# Fitting an antibody to a charged helical surface

The site on this target, a DNA-binding MerR transcriptional regulator from Actinomycetota, posed a problem of mixed chemistry. Its helices and loops placed acidic and basic side chains among aromatic and aliphatic ones. A binder had to cover the nonpolar patches while offering partners to any charges it shielded from water.

Target sequence: MDETGKLLQIGDVAERVGLSLRTVRYYEEQGLLTPESRTAGGFRLFSELQVDRLALIKQMKPLGFTIQEMRELLDARDQLQAAGPDARAAARELLSRYADDAAKRCAKLQEQLRQAEGLADQLRAEAG

Starting antibody Fv: VH: QVQLVQSGAEVKKPGASVKVSCKASGYDVAVRRFHWVRQAPGQGLEWMGETGLGSDYTTYNEKFKGKATMTRDTSTSTAYMELSSLRSEDTAVYYCTIGAPKAPVPAYWGQGTLVTVSS VL: DIVMTQTPLSLSVTPGQPASISCRSSQSLEDFGDNNLLEWYLQKPGQSPKLLIYKVSNRFSGVPDRFSGSGSGTGFTLKISRVEAEDVGVYYCFQSDILPFTFGGGTKLEIK

Co-folded model of the target and the binder:
């Protein structure tokens, strides 16, 4: 049973994931999110599955992934569910490569954090 | 050693359809997205759209919705673009391209397929 | 649609001299952060386009280091430090940030 039947307007989606309304609209316009339906007044409605996609996008952005990389990754995730054996195998391969890439980017951020903490310590010592 | 080989030149009459194929070979081609780009005679380049890992994941430049249909056969690493209701303005070289691991933008290009529409 | 405007439309360069090509977008290309998705292509006479630079400043595999790219926001530049005969062709900028993706009108480079 799909428990993601609750639909949210774009403002509620933005609040749930902690992004501005403009940012969520940008991702929708770039094909990373698709509204489930619209209200009678034309307002976009999003499923919990779309909220989860947005949360993933939010995690990828600080790692320096581009829109094109995010589109490619999300496409691969979708293909795991729907595709025939060849497309699923290609999707698994691509996702494995993105996982390795994400791990490398995480390691780089950890080193930058260590360096920034060192700077902060140095400046405090100088201020004395 | 990524290669894209496109089907040969086509001459069509107005109102006809044409289907251009693009077979990719080499390392990593199965996981890459296909793009299509056109170049009218003496003109610049124009991005038409892209097809993801399956045919259901195609993004069209709105200008070409209804004109172009882009599909993909993952088992043969072949992308297709069908142009319908051809007019003389559709005369152009049509390129297929695929992205690269660090550049998921048009990176490797086919040789181009000239489609000529004339009566 | 984002309009990409290239200047100059053409230039003639003595071999060994530098060349500079500008590309200006009608909107900022920064995605919500610091990534600018701007590419440069070279189409030599009778050939398919070839990728030179991606993400503003990254040289693609096999591209000589005399090619460099820079810029952000709405203004971008491709520089060739010393033009060689094989650099003749039409250069295109391309934005891949906002759908639909769009090319610039092209800049023809010729040898004097």
């Amino acid at each position: 049973m799909d428990e993601t039947g609750k639909l949210l307007q774009i403002g509620d989606v933005a609040e749930r994931v902690g992004l501005s309304l403009r940012t969520v609209r940008y991702y929708e316009e770039q094909g990373l999110l698709t509204p489930e339906s619209r209200t009678a007044g034309g307002f976009r409605l999003f499923s919990e599955l779309q909220v989860d996609r947005l949360a993933l996008i939010k995690q990828m952005k600080p790692l320096g992934f581009t829109i094109q990389e995010m589109r490619e990754l999300l496409d691969a995730r979708d293909q795991l569910q729907a595709a025939g054996p060849d497309a699923r195998a290609a999707a698994r391969e691509l996702l494995s490569r993105y996982a390795d890439d994400a791990a490398k980017r995480c390691a780089k951020l950890q080193e930058q954090l260590r360096q920034a903490e060192g700077l902060a310590d140095q400046l405090r010592a100088e201020a004395g | 050693q990524v290669q894209l080989v496109q089907s040969g030149a086509e001459v069509k009459k107005p109102g006809a359809s044409v289907k251009v194929s693009c077979k990719a070979s080499g390392y990593d081609v199965a996981v890459r997205r296909f793009h299509w780009v056109r170049q009218a005679p003496g003109q610049g380049l124009e991005w038409m759209g892209e097809t993801g890992l399956g045919s259901d994941y195609t993004t069209y430049n709105e200008k070409f919705k209804g004109k172009a249909t882009m599909t993909r056969d993952t088992s043969t690493s072949t992308a297709y673009m069908e142009l319908s209701s051809l007019r003389s303005e559709d005369t152009a070289v049509y390129y297929c391209t695929i992205g690269a691991p660090k550049a998921p933008v048009p990176a490797y290009w086919g040789q181009g397929t000239l489609v000529t529409v004339s009566s | 649609d984002i309009v990409m405007t290239q200047t100059p439309l053409s230039l003639s360069v003595t071999p060994g001299q530098p060349a500079s090509i500008s590309c200006r977008s009608s909107q900022s290309l920064e995605d919500f952060g610091d990534n600018n998705l701007l590419e440069w292509y070279l189409q030599k006479p009778g050939q398919s386009p070839k990728l030179l630079i991606y993400k503003v400043s990254n040289r693609f595999s096999g591209v000589p280091d005399r090619f460099s790219g820079s810029g952000s926001g709405t203004g971008f530049t491709l520089k060739i430090s010393r033009v060689e005969a094989e650099d003749v062709g039409v250069y295109y900028c391309f934005q891949s940030d906002i759908l639909p993706f769009t090319f610039g009108g092209g800049t023809k480079l010729e040898i004097k």

HC and LC denote the antibody's heavy and light chains, each numbered sequentially. All structures and binding changes came from computer prediction, with nothing measured in the lab. Each candidate was compared with the parent sequence, the best design up to that point.

## 1. HC positions 28 and 53

Once D to Y at HC position 28 and L to H at HC position 53 were introduced, the predicted interaction weakened. Y28 lay against target E93, L94 and R97, giving up the aspartate's salt bridge to R97. H53 hydrogen-bonded to target Q79 but lost the leucine's contacts with D75 and A76. Either exchange could have been costly, and neither was kept.

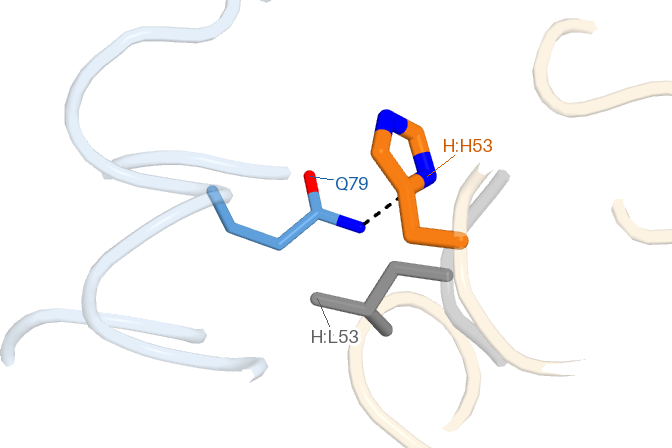
L to H at HC position 53 near target Q79, with the old binder laid onto the new pose (old side chain gray, new orange, target residues blue). In every panel, a dashed line is a polar contact in that particular model; the text follows the consensus of the predictions, so the two can differ.

## 2. HC position 53 and LC position 97

When L to Q at HC position 53 and D to E at LC position 97 were applied, predicted binding stayed about the same. Q53 retained only the contact with target Q79, while the longer acid preserved the hydrogen bond to target Y26. A new hydrogen bond from HC Y27 to target E93 may have offset the losses. The parent sequence stood.

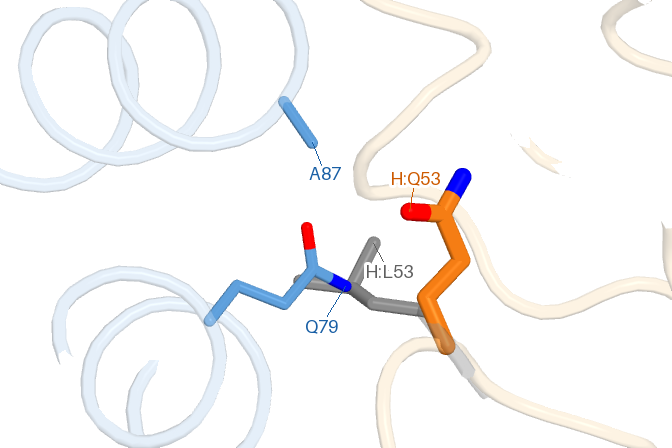
L to Q at HC position 53 with target Q79 and A87, the old binder superimposed on the new pose.

## 3. HC position 57

The binder was modified through Y to F at HC position 57, and its predicted affinity held steady. Removing the hydroxyl ended a hydrogen bond to target D78, and the ring now only grazed D75 and D78. Those contacts apparently contributed little. Tyrosine was retained.

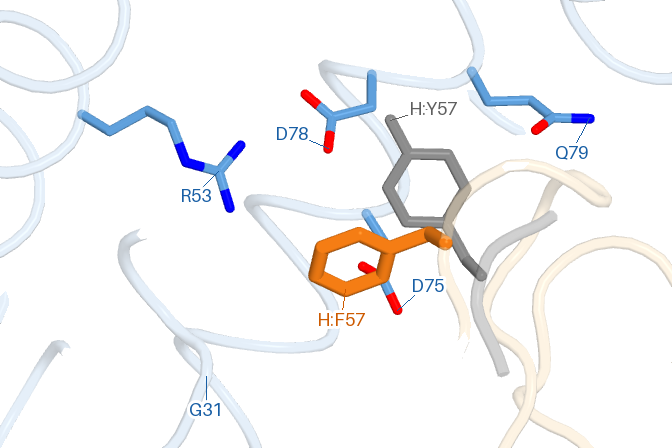
Y to F at HC position 57 among target G31, R53, D75, D78 and Q79.

## 4. LC position 97

Once D to R at LC position 97 was introduced, the modelled interaction strengthened. Both side chains hydrogen-bonded to target Y26, so the local contact did not explain the gain. Elsewhere, HC A30 and V31 reached target A87 and Q79, and LC D31 reached T66. HC D28 lost its salt bridge to target R97, but HC R32 also escaped that like charge. This candidate became the parent sequence.

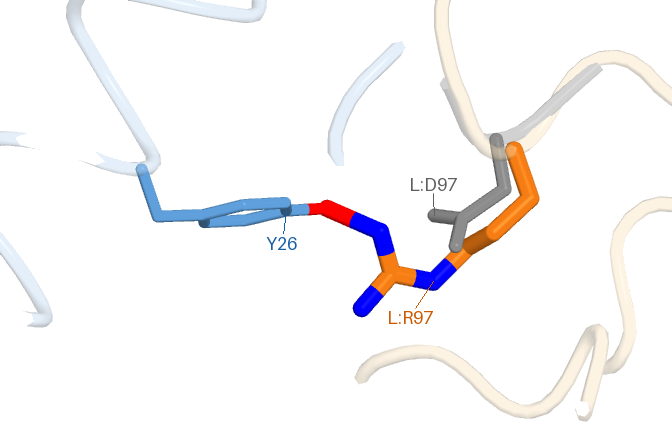
D to R at LC position 97 beside target Y26.

## 5. HC position 53 and LC position 99

When L to H at HC position 53 and L to Q at LC position 99 were applied, binding was expected to weaken sharply. H53 kept target Q79 but let go of D75. LC L99 had rested on target Q30 and hydrogen-bonded to it through the backbone, whereas glutamine scarcely reached it. Leucine may have suited the nonpolar stem of Q30 better. Both mutations were dropped.

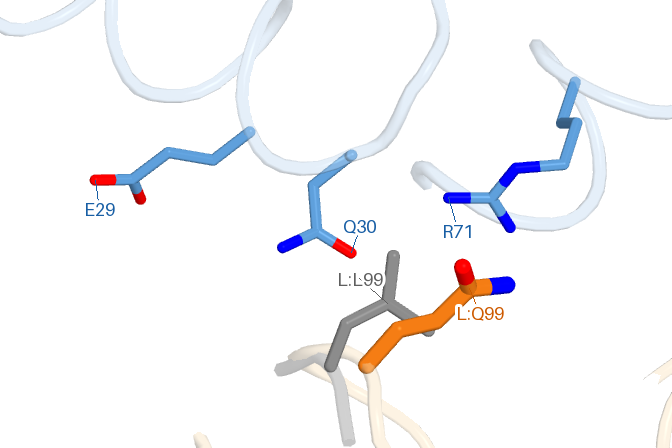
L to Q at LC position 99 near target E29, Q30 and R71.

## 6. HC positions 53 and 104

Through L to P at HC position 53 and P to V at HC position 104, predicted affinity rose. P53 still touched target D75 and Q79, and V104 still touched Q68 and E72. HC D28 regained its salt bridge, and LC F101 settled against target Q68. Moving proline's backbone constraint from one loop to another may have improved the fit, though neither mutation was isolated. Both were carried forward.

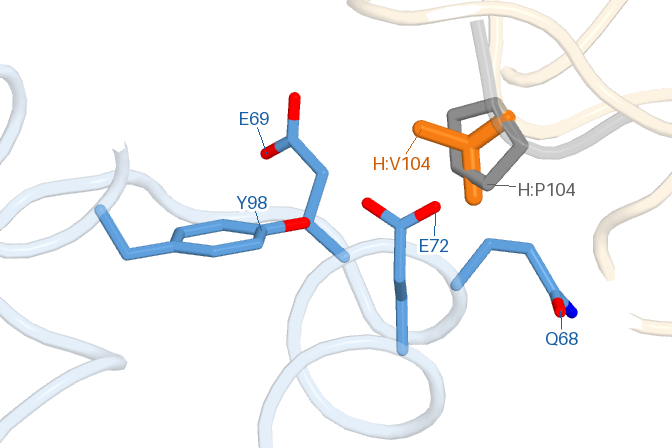
P to V at HC position 104 with target Q68, E69, E72 and Y98.

## 7. HC position 57 and LC position 32

Once Y to R at HC position 57 and F to W at LC position 32 were introduced, the computed interaction weakened. Unlike the loosely held tyrosine, R57 formed a salt bridge with target D78, but it also approached the positive R53. W32 kept phenylalanine's contacts with target Y27, K61 and M70, added Y26 and I67, and hydrogen-bonded to the F65 backbone. Repulsion or crowding may have outweighed these additions, and the parent sequence remained.

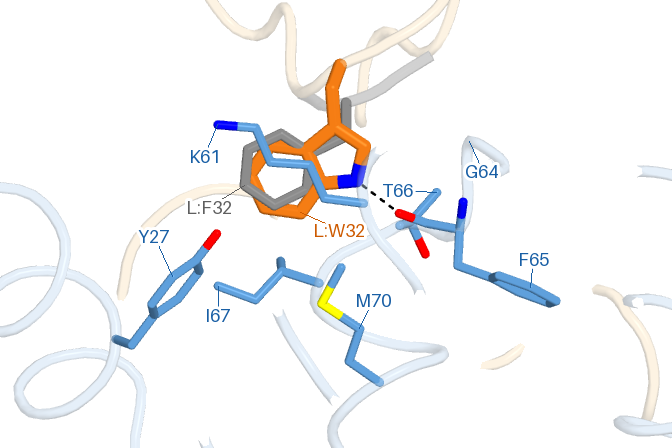
F to W at LC position 32 among target Y27, K61, F65, I67 and M70.

## 8. HC positions 54 and 59, LC position 55

When G to R at HC position 54, T to I at HC position 59 and K to S at LC position 55 were applied, predicted binding weakened. R54 reached target D78 without forming a salt bridge, and I59 only brushed target G31. Serine was too short to keep lysine's salt bridge to target E69, a plausible cost. None was kept.

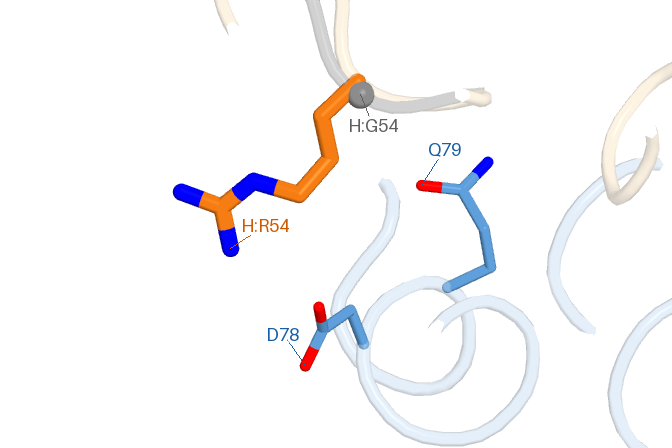
G to R at HC position 54 near target D78 and Q79.

## 9. HC position 28 and LC position 32

The binder was altered through D to Q at HC position 28 and F to I at LC position 32, and its modelled affinity fell. Q28 traded the salt bridge with target R97 for hydrogen bonds to R97 and the A90 backbone. I32 kept target K61 but lost Y27 and M70, suggesting that it could not span the patch as a flat ring had. The parent sequence was unchanged.

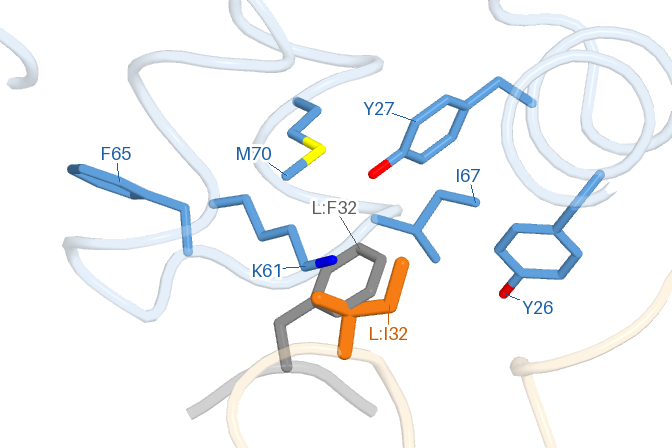
F to I at LC position 32 with target Y26, Y27, K61 and M70.

## 10. HC position 31

Once V to I at HC position 31 was introduced, the predicted interaction persisted essentially unaltered. The larger side chain added target L94 to valine's contacts with Q79, A90 and A91. Meanwhile, the HC D28 salt bridge and the contact between LC F101 and target Q68 disappeared, perhaps cancelling any benefit. Valine stayed.

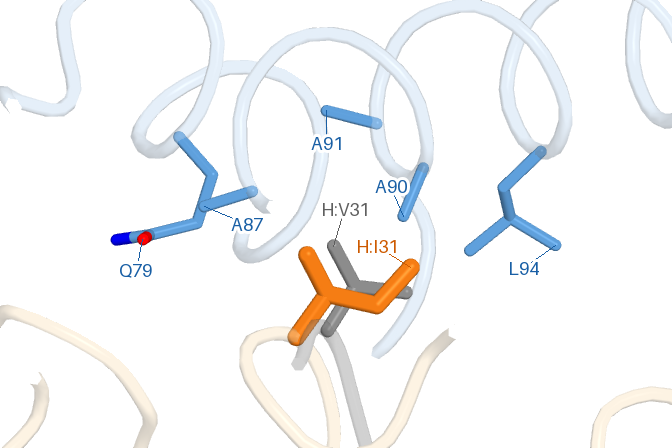
V to I at HC position 31 near target Q79, A90, A91 and L94.

## 11. HC position 53 and LC position 101

When P to Q at HC position 53 and F to Q at LC position 101 were applied, binding was predicted to drop steeply. Q53 lost target D75, and Q101 barely reached target Q68, where the ring had rested. Glutamine at HC 53 had been tolerated in candidate 2, so losing the ring or the proline's rigidity may have mattered more than polarity there. Both mutations were discarded.

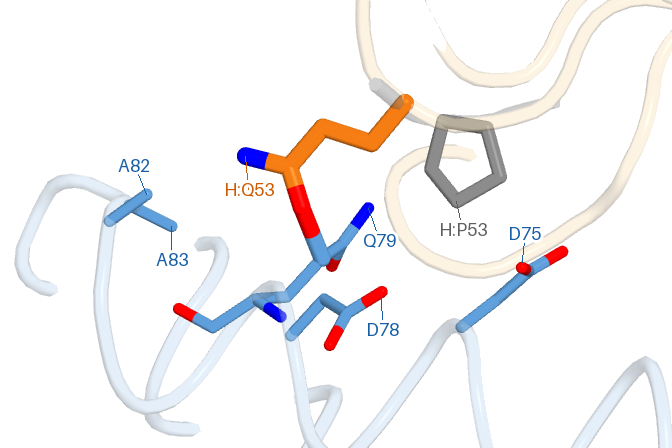
P to Q at HC position 53 near target D75, D78 and Q79.

## 12. LC positions 32 and 37

Through F to R at LC position 32 and L to H at LC position 37, predicted affinity fell markedly. The original residues had covered target Y27, K61, M70 and T66. The candidate could not be placed reliably, so its contacts were unknown, although arginine near target K61 could have been repulsive. The parent sequence stood.

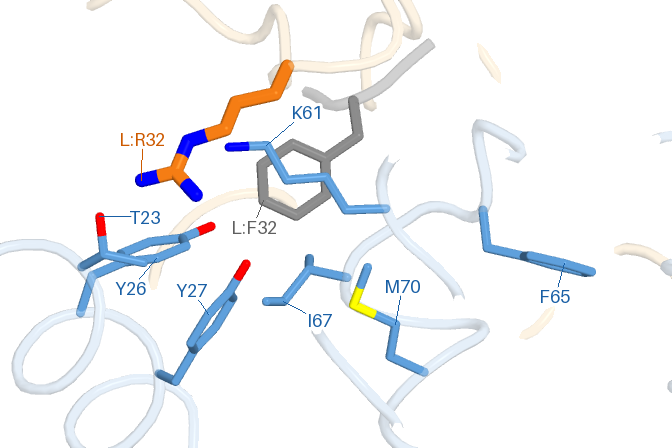
F to R at LC position 32, overlaid on the earlier design's pose, with target Y27, K61 and M70.

## 13. HC positions 54 and 101, LC position 30

Once G to N at HC position 54, P to Y at HC position 101 and E to L at LC position 30 were introduced, the modelled interaction strengthened. Proline had hardly touched target R97, whereas Y101 lay against L94, R97 and Y98, a surface chemically suited to an aromatic ring. N54 met target D78, and HC Y57 gained contacts with target L33 and Q50. LC 30 made no lasting contact before or after. Credit could not be divided, and all three mutations entered the parent sequence.

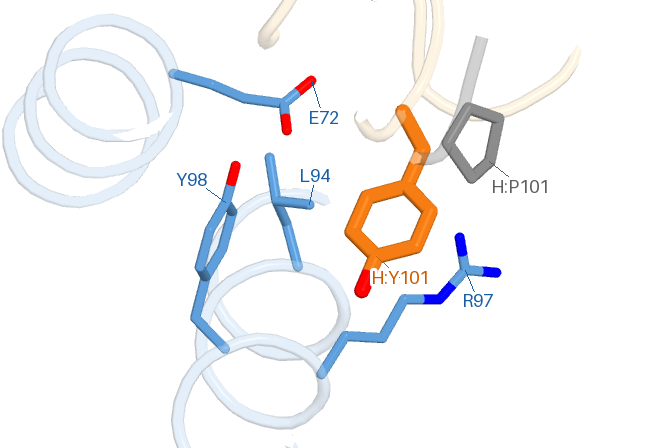
P to Y at HC position 101 with target E72, L94, R97 and Y98.

## 14. LC position 31

When D to R at LC position 31 was applied, binding was expected to weaken greatly. Aspartate had nestled against target T66 and I67 and hydrogen-bonded to the I67 backbone. Arginine held no stable contact, and the binder shifted, loosening HC R33 and Y57 as well. A short hydrogen-bond acceptor probably suited this spot where a long donor did not. Aspartate was retained.

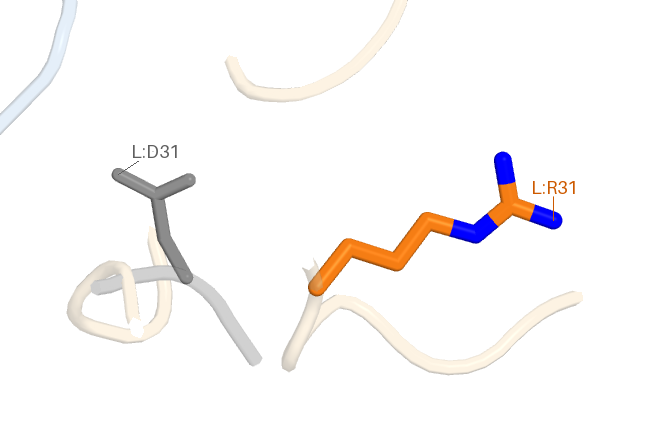
D to R at LC position 31, with the old binder laid onto the new pose and no target residue close enough to draw.

## 15. HC position 53, LC positions 96 and 99

The binder was modified through P to E at HC position 53, S to D at LC position 96 and L to Q at LC position 99, and its computed affinity fell sharply. E53 lost target D75, possibly through repulsion between acids. D96 and Q99 kept their backbone hydrogen bonds to target Q68 and Q30, respectively, but no longer fitted closely against them. Those bonds alone seemed insufficient, and the candidate was set aside.

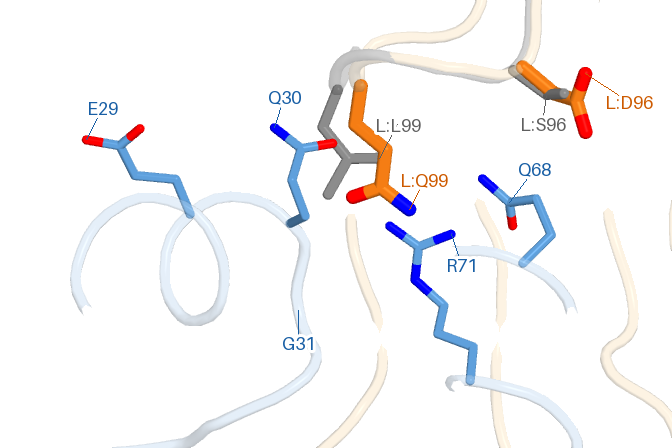
L to Q at LC position 99 and S to D at LC position 96 near target Q30, Q68 and R71.

## 16. LC positions 32 and 98

Once F to I at LC position 32 and I to S at LC position 98 were introduced, the predicted interaction weakened. This time I32 kept target Y27 and M70 but lost K61, again covering only part of the patch. LC 98 was peripheral before and after, making the ring's loss the likelier cause. Neither mutation was kept.

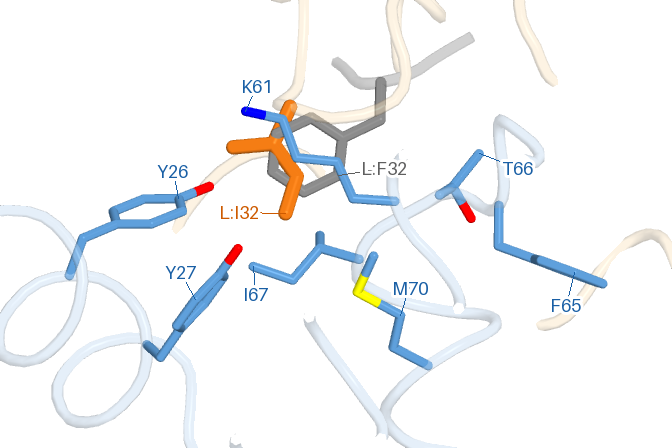
F to I at LC position 32 among target Y27, K61, I67 and M70.

## What the predictions favored

Candidate 13 was the best design, with a confidently modelled interface and predicted binding far stronger than at the start.

Final sequence: VH: QVQLVQSGAEVKKPGASVKVSCKASGYDVAVRRFHWVRQAPGQGLEWMGETGPNSDYTTYNEKFKGKATMTRDTSTSTAYMELSSLRSEDTAVYYCTIGAYKAVVPAYWGQGTLVTVSS VL: DIVMTQTPLSLSVTPGQPASISCRSSQSLLDFGDNNLLEWYLQKPGQSPKLLIYKVSNRFSGVPDRFSGSGSGTGFTLKISRVEAEDVGVYYCFQSRILPFTFGGGTKLEIK

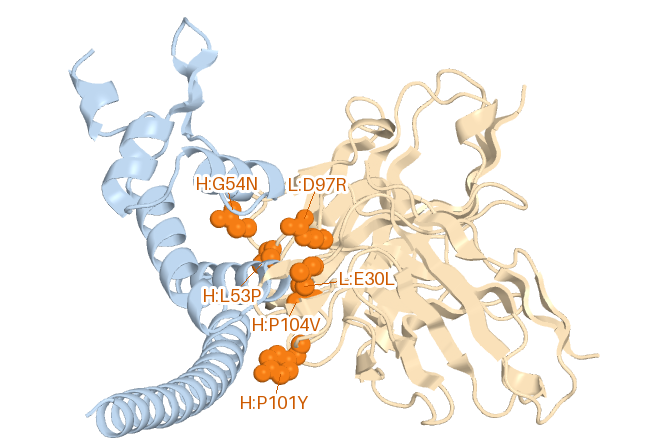
The final complex, with the target pale blue, the binder pale orange and side chains changed from the start as orange spheres.

On the LC, the predictions favored a short acid at 31 against the target's I67 backbone and phenylalanine at 32 across Y27, K61 and M70. They also favored arginine over aspartate at 97, for unclear reasons, and designs keeping S96 by target Q68 and L99 on Q30.

On the HC, the favored combination placed aliphatic residues at 31 against target A90 and A91, proline at 53 on D75 and Q79, tyrosine at 101 on L94, R97 and Y98, and valine at 104 on Q68 and E72. Salt bridges accompanied this packing: HC R32, R33 and E50 paired with target E72, D75 and R71, and both HC K102 and LC K55 with E69.

The clearest change to avoid was arginine at LC 31. Replacing LC F32, making LC 99 or 101 polar, and placing arginine near target R53 also fared poorly, though always alongside other mutations. Extra contacts alone did not ensure a predicted gain.